# Reviewing a nanobody against a PPOX class oxidoreductase

A leucine on a strand of the target lay where the starting nanobody's CDR2 and CDR3 loops met, with charged patches to either side. The target was a PPOX class F420-dependent oxidoreductase from Amycolatopsis, possibly a single domain of it.

Target sequence: MAKNAPPRRLDDAALSDFLAGHTFGALATVKRDGRPHLSTVLYAWDPETREIRISTTEDRLKVKQLRNNPTASLYVSSADHWSFAVVEGTAELSEVTRTPEGERRLYITLKTDKLYGTALDIA

Starting nanobody: EVQLQASGGGLVQAGGSLRLSCAASGSITSIRAMAWYRQSPGKERELVAKSMVYATTYADSVKGRFTISNDAAKNTVDLQMNSLKPEDTAVYYCNAVVEVDTETDEGFEEVWGQGTQVTVSS

Here is the predicted structure of the unmutated complex.
Amino acid sequence: MAKNAPPRRLDDAALSDFLAGHTFGALATVKRDGRPHLSTVLYAWDPETREIRISTTEDRLKVKQLRNNPTASLYVSSADHWSFAVVEGTAELSEVTRTPEGERRLYITLKTDKLYGTALDIA
Amino acid sequence: EVQLQASGGGLVQAGGSLRLSCAASGSITSIRAMAWYRQSPGKERELVAKSMVYATTYADSVKGRFTISNDAAKNTVDLQMNSLKPEDTAVYYCNAVVEVDTETDEGFEEVWGQGTQVTVSS
């Protein structure tokens, strides 16, 4: 078993690189009763704007919850679970558009309020 | 169900170019991302380039040399590989992320094409 260095806090540049290098995350939204709701999302990170963008359809629970409370967090983990990044932010919802297939889609843009995470460098 | 067919690999001299193509068929309207990965012997599969409607990502080692592009009319994603180096020698795999409906929120599945060999001679 390879010897591990102790976990270290990632700086902003490393956190941005980590987010850019991953595709899926767990989005936490807030239900009306205050309980967190979790859902798997496919996201994109824009390092210049420091925003997360998620495409979804208007009828999802996460969308209804964000219309009521725009507070959300995105958790992104490495495959081995020893490294992660978290985006805490405020969501904005685009206008709904209809695809040629008849879906009603929108973008969630999560604007970053706080970014944190740690890594464990395992060879 | 989505199926992917990769093509365009081969043998090329260093400094040369190749164009890989990945054609998607089946239930393609649910595809949300398409990507190229590669794997050299003894190494893990690595992302080369990824295309989403709202973002394109490249591995640092190929930035400026490789270009991913979509043709929605043909449901293909191509990888133009210029200035090839022996280090680019690998099996290249096409990948798609497909959105699936669940009871509450959407889910996702990955689909992989068969590999196509790229060999760059010195």

All structures and binding effects here were computed, and only experiments could confirm them. Numbering runs sequentially along each chain, without an antibody scheme. Every mutation was in the binder, and each variant was compared with the working design, the best up to that point.

## p.Arg32Gln and p.Tyr54Glu

This pair was expected to hurt binding severely, and no reliable complex emerged. Arg32 in CDR1 had formed a salt bridge with target Glu103, while Tyr54 in CDR2 had rested against target Arg53 and Tyr107. Losing either the charge or the ring could have been responsible.

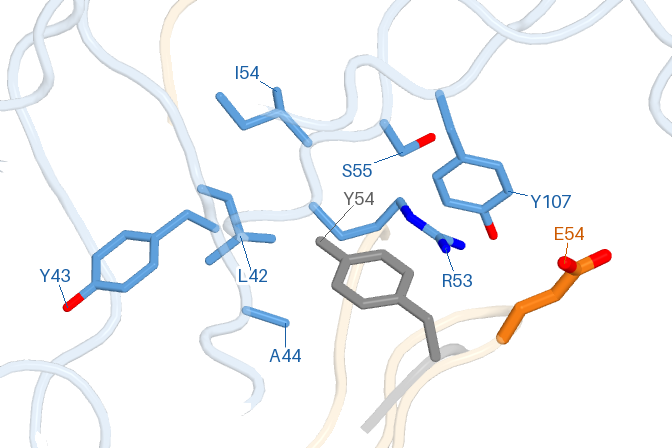
The p.Tyr54Glu site near target Arg53 and Tyr107, with the old side chain gray, the new one orange and target residues blue. In every panel, a dashed line is a polar contact in that particular model; the text goes by what most predictions agree on, which may be fewer bonds.

## p.Lys50Tyr and p.Glu99Met

These mutations were expected to hurt. In CDR2, Tyr50 reached target Thr23, Leu42 and Ala44 and hydrogen-bonded to the Tyr43 backbone, where lysine had made little contact. Neutral Met99 in CDR3, however, gave up a salt bridge to target Arg105. Binder Glu106 picked up that arginine, but binder Asp105 lost target His37 and Ser39, so the losses may have outweighed the gains.

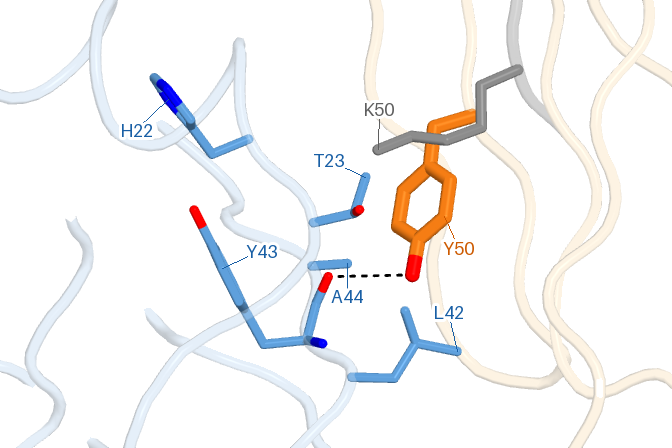
The p.Lys50Tyr mutation beside target Thr23, Leu42, Tyr43 and Ala44.

## p.Arg32Trp, p.Met52Phe and p.Glu106Tyr

Adding an aromatic ring to each CDR was expected to hurt badly and left the binder's placement uncertain. Met52 had lain along target Leu42 to Ala44, and Glu106 had formed salt bridges with target Arg60 and Lys62. Removing those bridges and that of binder Arg32 while adding bulk plausibly spoiled the fit.

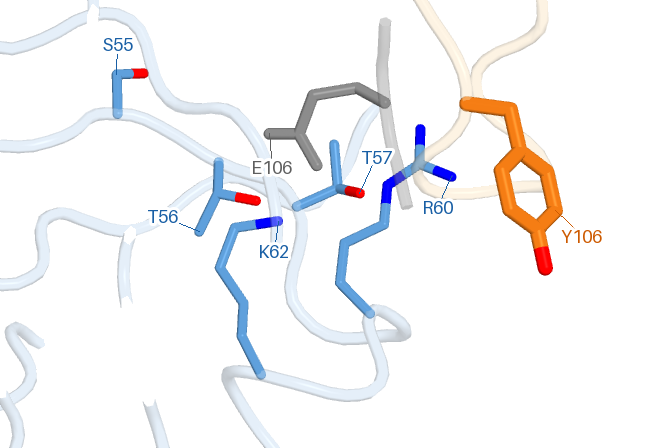
The p.Glu106Tyr mutation near target Thr56, Arg60 and Lys62, with the variant laid onto the earlier pose.

## p.Met52Ala, p.Asp105Glu and p.Glu106Asp

The combination was expected to hurt. In CDR3, the longer Glu105 added backbone hydrogen bonds to target Leu61 and Lys62, and Asp106 kept the glutamate's partners. Ala52 no longer held target Leu42, Tyr43 or Ala44, and leaving that surface less covered was the likeliest cost.

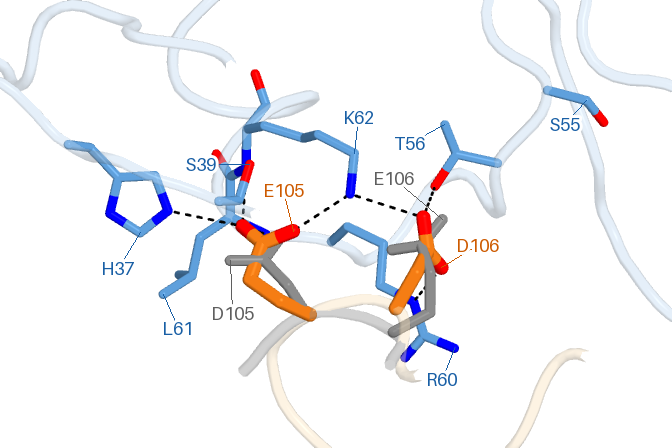
The p.Asp105Glu and p.Glu106Asp mutations among target His37, Thr56, Arg60 and Lys62.

## p.Phe108Tyr

This CDR3 mutation was expected to make little difference and was not kept. Both rings sat against target Phe24, Thr40, Val41 and Leu42, and the added hydroxyl found no evident partner.

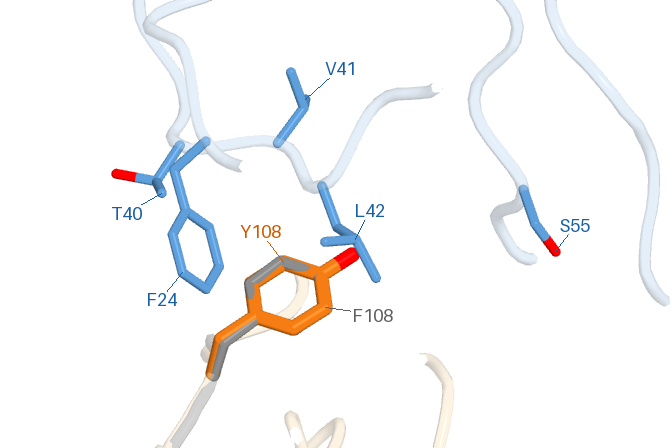
The p.Phe108Tyr mutation beside target Phe24, Thr40, Val41 and Leu42.

## p.Thr29Asn, p.Tyr54Ala and p.Phe108Ser

Together these were expected to hurt greatly, and the complex could not be modelled with confidence. Thr29 in CDR1 had touched target Glu101, while the other mutations each removed an interface ring. A small, polar serine seemed particularly ill suited to target Phe24 and Leu42, though its effect was not isolated.

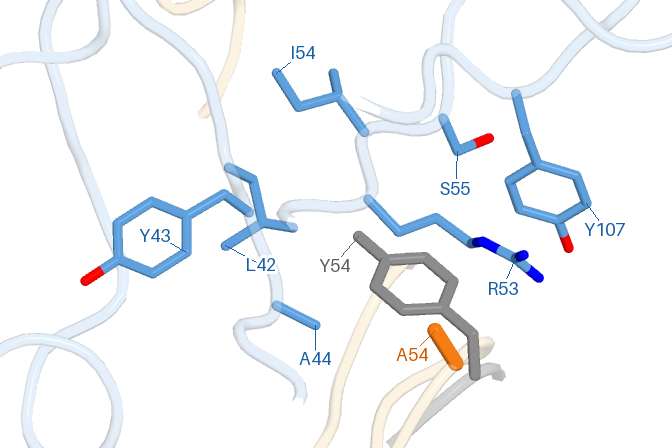
The p.Tyr54Ala mutation near target Arg53 and Tyr107, with the variant superimposed on the earlier pose.

## p.Ala55Ile, p.Thr57Asn and p.Glu106Asp

This set was expected to help and became the working design. Two CDR2 positions that had only grazed the target now engaged it: Ile55 met target Ala44, Asp46 and Arg53, and Asn57 lay against target Ala20 and hydrogen-bonded to the Trp45 backbone. Asp106 preserved the bonds to target Thr56, Arg60 and Lys62.

Binder Val53 also replaced Tyr54 against target Arg53 and Tyr107. Framework Lys63 gained a salt bridge to target Asp17, while binder Asp101 lost its bridge to target Arg60. Broader CDR2 contact probably explained the gain, but no single mutation could be credited.

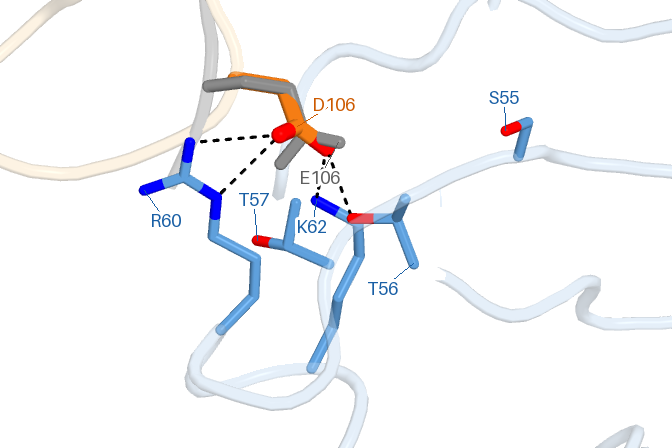
The p.Glu106Asp mutation beside target Thr56, Arg60 and Lys62.

## p.Lys50Met, p.Asp106Trp and p.Glu110Val

These hydrophobic replacements were expected to hurt sharply, yielding no dependable binding position. Lys50 had hydrogen-bonded to the backbone of target His22, whereas Glu110 had only brushed target Phe24. Tryptophan could not replace the salt bridges of Asp106, again suggesting that target Arg60 and Lys62 favored an acid there.

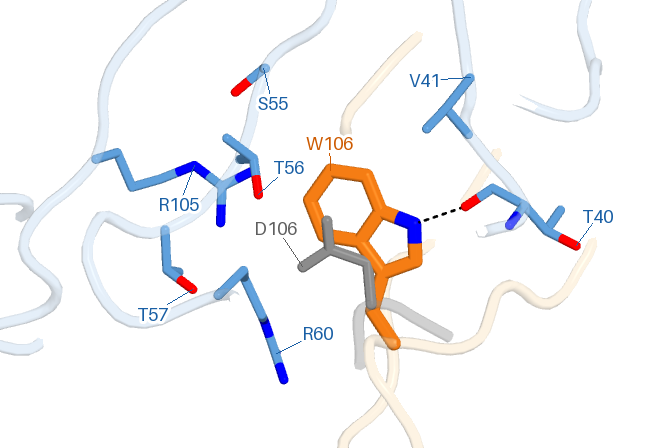
The p.Asp106Trp mutation near target Ser55, Thr56, Arg60 and Arg105.

## p.Tyr54His, p.Ile55Tyr and p.Val97Asp

The variant was expected to hurt binding heavily, and its docking was unresolved. Tyr54 had by then made little contact, but Ile55 had fitted against target Ala44, Asp46 and Arg53, where a ring might have been crowded. Val97 in CDR3 had touched target Phe24 and Leu42, an unfavorable setting for a charge.

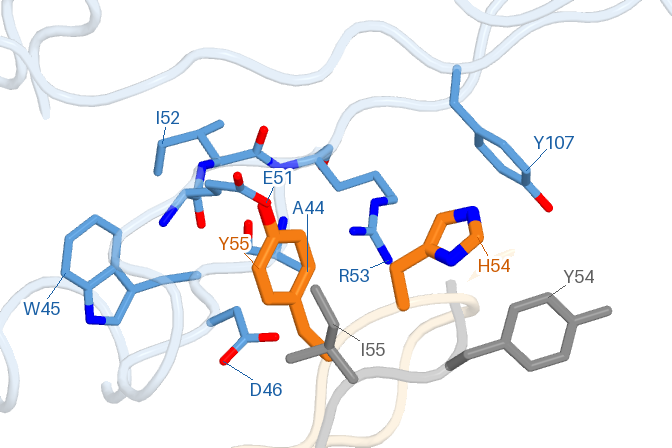
The p.Ile55Tyr and p.Tyr54His mutations near target Ala44, Asp46, Arg53 and Tyr107, overlaid on the earlier pose.

## p.Val53Phe

On its own, this CDR2 mutation was expected to help, and it was carried forward. Valine had reached only target Arg53 and Tyr107. Phenylalanine kept those, extended to target Leu42, Tyr43, Ala44, Ile54 and Ser55, and made a backbone hydrogen bond to target Arg53. The larger ring apparently filled space between neighboring strands.

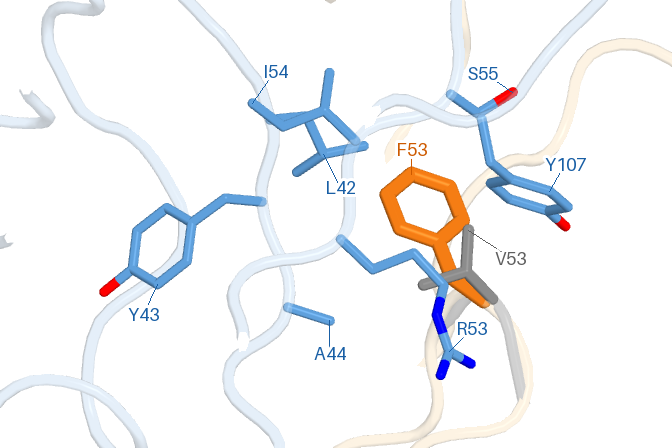
The p.Val53Phe mutation among target Leu42, Tyr43, Arg53, Ile54 and Tyr107.

## p.Thr102Ser

Dropping this CDR3 methyl group was expected to neither help nor hurt appreciably, so threonine stayed. Either residue only skimmed target Arg60.

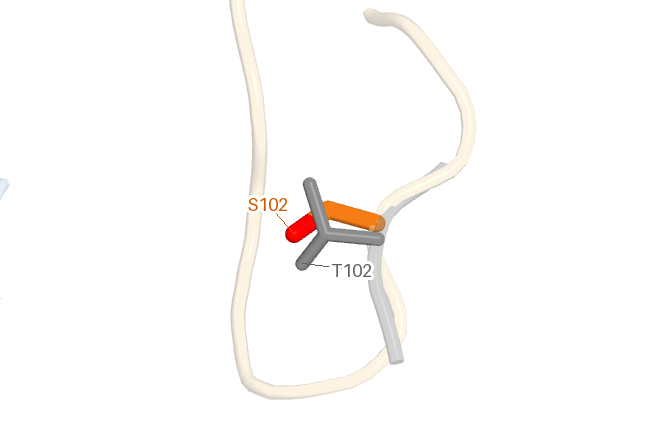
The p.Thr102Ser mutation, with no target residue close enough to draw.

## p.Met52Ala and p.Asp105Glu

This time the two mutations were expected to help, and both joined the working design. Glu105 kept the salt bridge to target Lys62 and added a hydrogen bond to target His37. Ala52 surrendered most of methionine's contact, and binder Phe53 lost target Ala44, but binder Ala33 now reached target Leu42.

Both mutations had appeared in an earlier, poorer variant. With Phe53 now covering target Leu42 and Tyr43, and Ile55 covering target Ala44, the methionine had probably become dispensable.

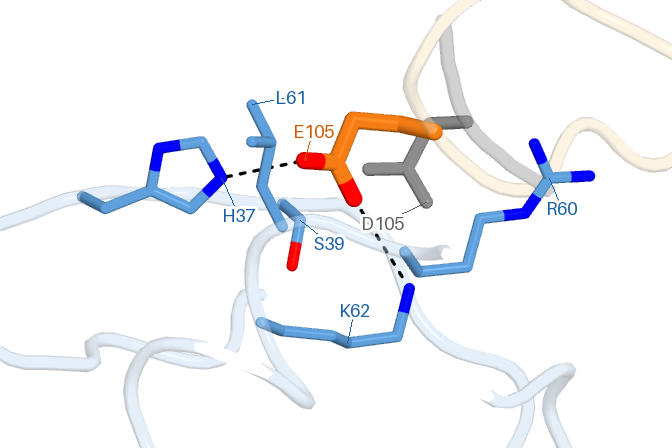
The p.Asp105Glu mutation beside target His37 and Lys62.

## p.Phe53Gly, p.Asn57Glu and p.Glu105Arg

These changes were expected to hurt considerably, and no trustworthy complex resulted. Glycine removed the ring spanning the target's strands, and glutamate replaced the amide that had bonded to the backbone of target Trp45. The new arginine put a positive charge where the binder had paired with target Lys62. Any of these might have sufficed.

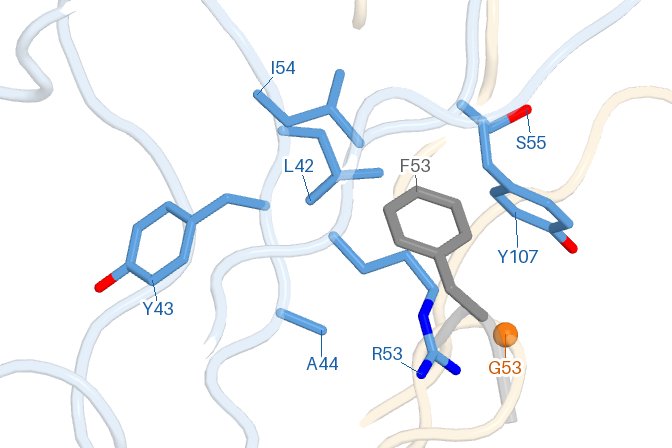
The p.Phe53Gly mutation near target Leu42, Arg53 and Tyr107, with the variant placed on the earlier pose.

## p.Arg32Ile and p.Lys50Arg

The pair was expected to hurt. Arg50 retained lysine's hydrogen bonds to the backbone of target Ala20 and His22 and added one to Thr23. Ile32 still touched target Leu42 and avoided the like charge of target Arg105, but forfeited the salt bridge to target Glu103, the more probable cause.

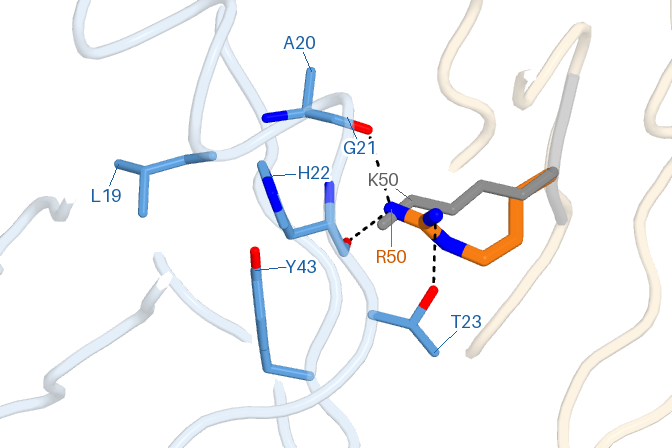
The p.Lys50Arg mutation near target Ala20, His22 and Thr23.

## p.Thr29Ser, p.Ala52Met and p.Asp101Glu

Restoring methionine alongside two conservative changes was expected to hurt. Met52 touched target Thr23, Leu42, Tyr43 and Ala44, far more than alanine had. Ser29 still met target Glu101, and neither acid at binder position 101 made lasting contact. The contacts did not explain the decline.

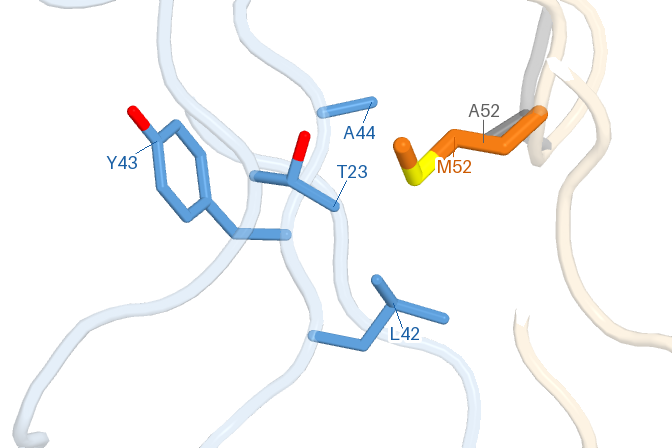
The p.Ala52Met mutation beside target Thr23, Leu42, Tyr43 and Ala44.

## p.Ile55Thr and p.Glu99Pro

These mutations were expected to hurt markedly. Thr55 hydrogen-bonded to target Arg53 but lost isoleucine's close fit against it and Trp45. Pro99 abandoned the salt bridge to target Arg105 and may have distorted CDR3. Binder Lys50 also lost its bond to target Ala20, and renewed contact between binder Tyr54 and target Tyr107 evidently did not compensate.

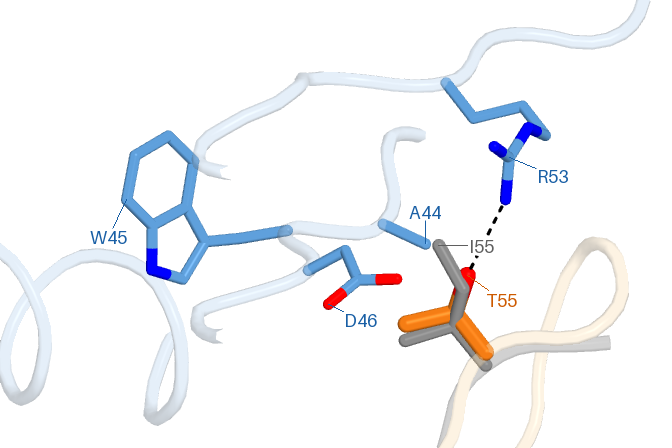
The p.Ile55Thr mutation beside target Ala44, Trp45, Asp46 and Arg53.

## The resulting design

The best design carried p.Met52Ala, p.Val53Phe, p.Ala55Ile, p.Thr57Asn, p.Asp105Glu and p.Glu106Asp. It was predicted to bind far better than the starting nanobody, with a confidently modelled interface.

Final sequence: EVQLQASGGGLVQAGGSLRLSCAASGSITSIRAMAWYRQSPGKERELVAKSAFYITNYADSVKGRFTISNDAAKNTVDLQMNSLKPEDTAVYYCNAVVEVDTETEDGFEEVWGQGTQVTVSS

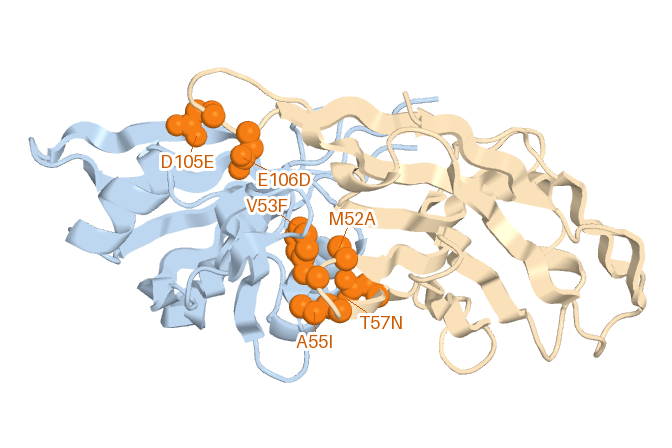
The whole final complex, with the target pale blue, the binder pale orange and side chains that differ from the start as orange spheres.

## What the predictions favored

At the center, the predictions favored hydrophobic cover of the target's strands around Leu42. Binder Phe53 had the clearest support, as the only improvement made by a single mutation. It was accompanied by Ile55 over target Ala44, and by Val97 and either phenylalanine or tyrosine at 108 against target Phe24. Alanine at 52 was favored only after its neighbors had grown.

Around that center, the preferred designs matched charges: binder Arg32 with target Glu103, binder Glu99 with target Arg105, and acids at binder 105 and 106 with target Lys62 and Arg60. Binder Lys50 and Asn57 supplied hydrogen bonds to the target's backbone.

The changes to avoid were removing or reversing those charges, putting a ring at 106, stripping the rings from 53 or 108, and placing an acid at 97. These warnings came from combined mutations, so each remained an inference.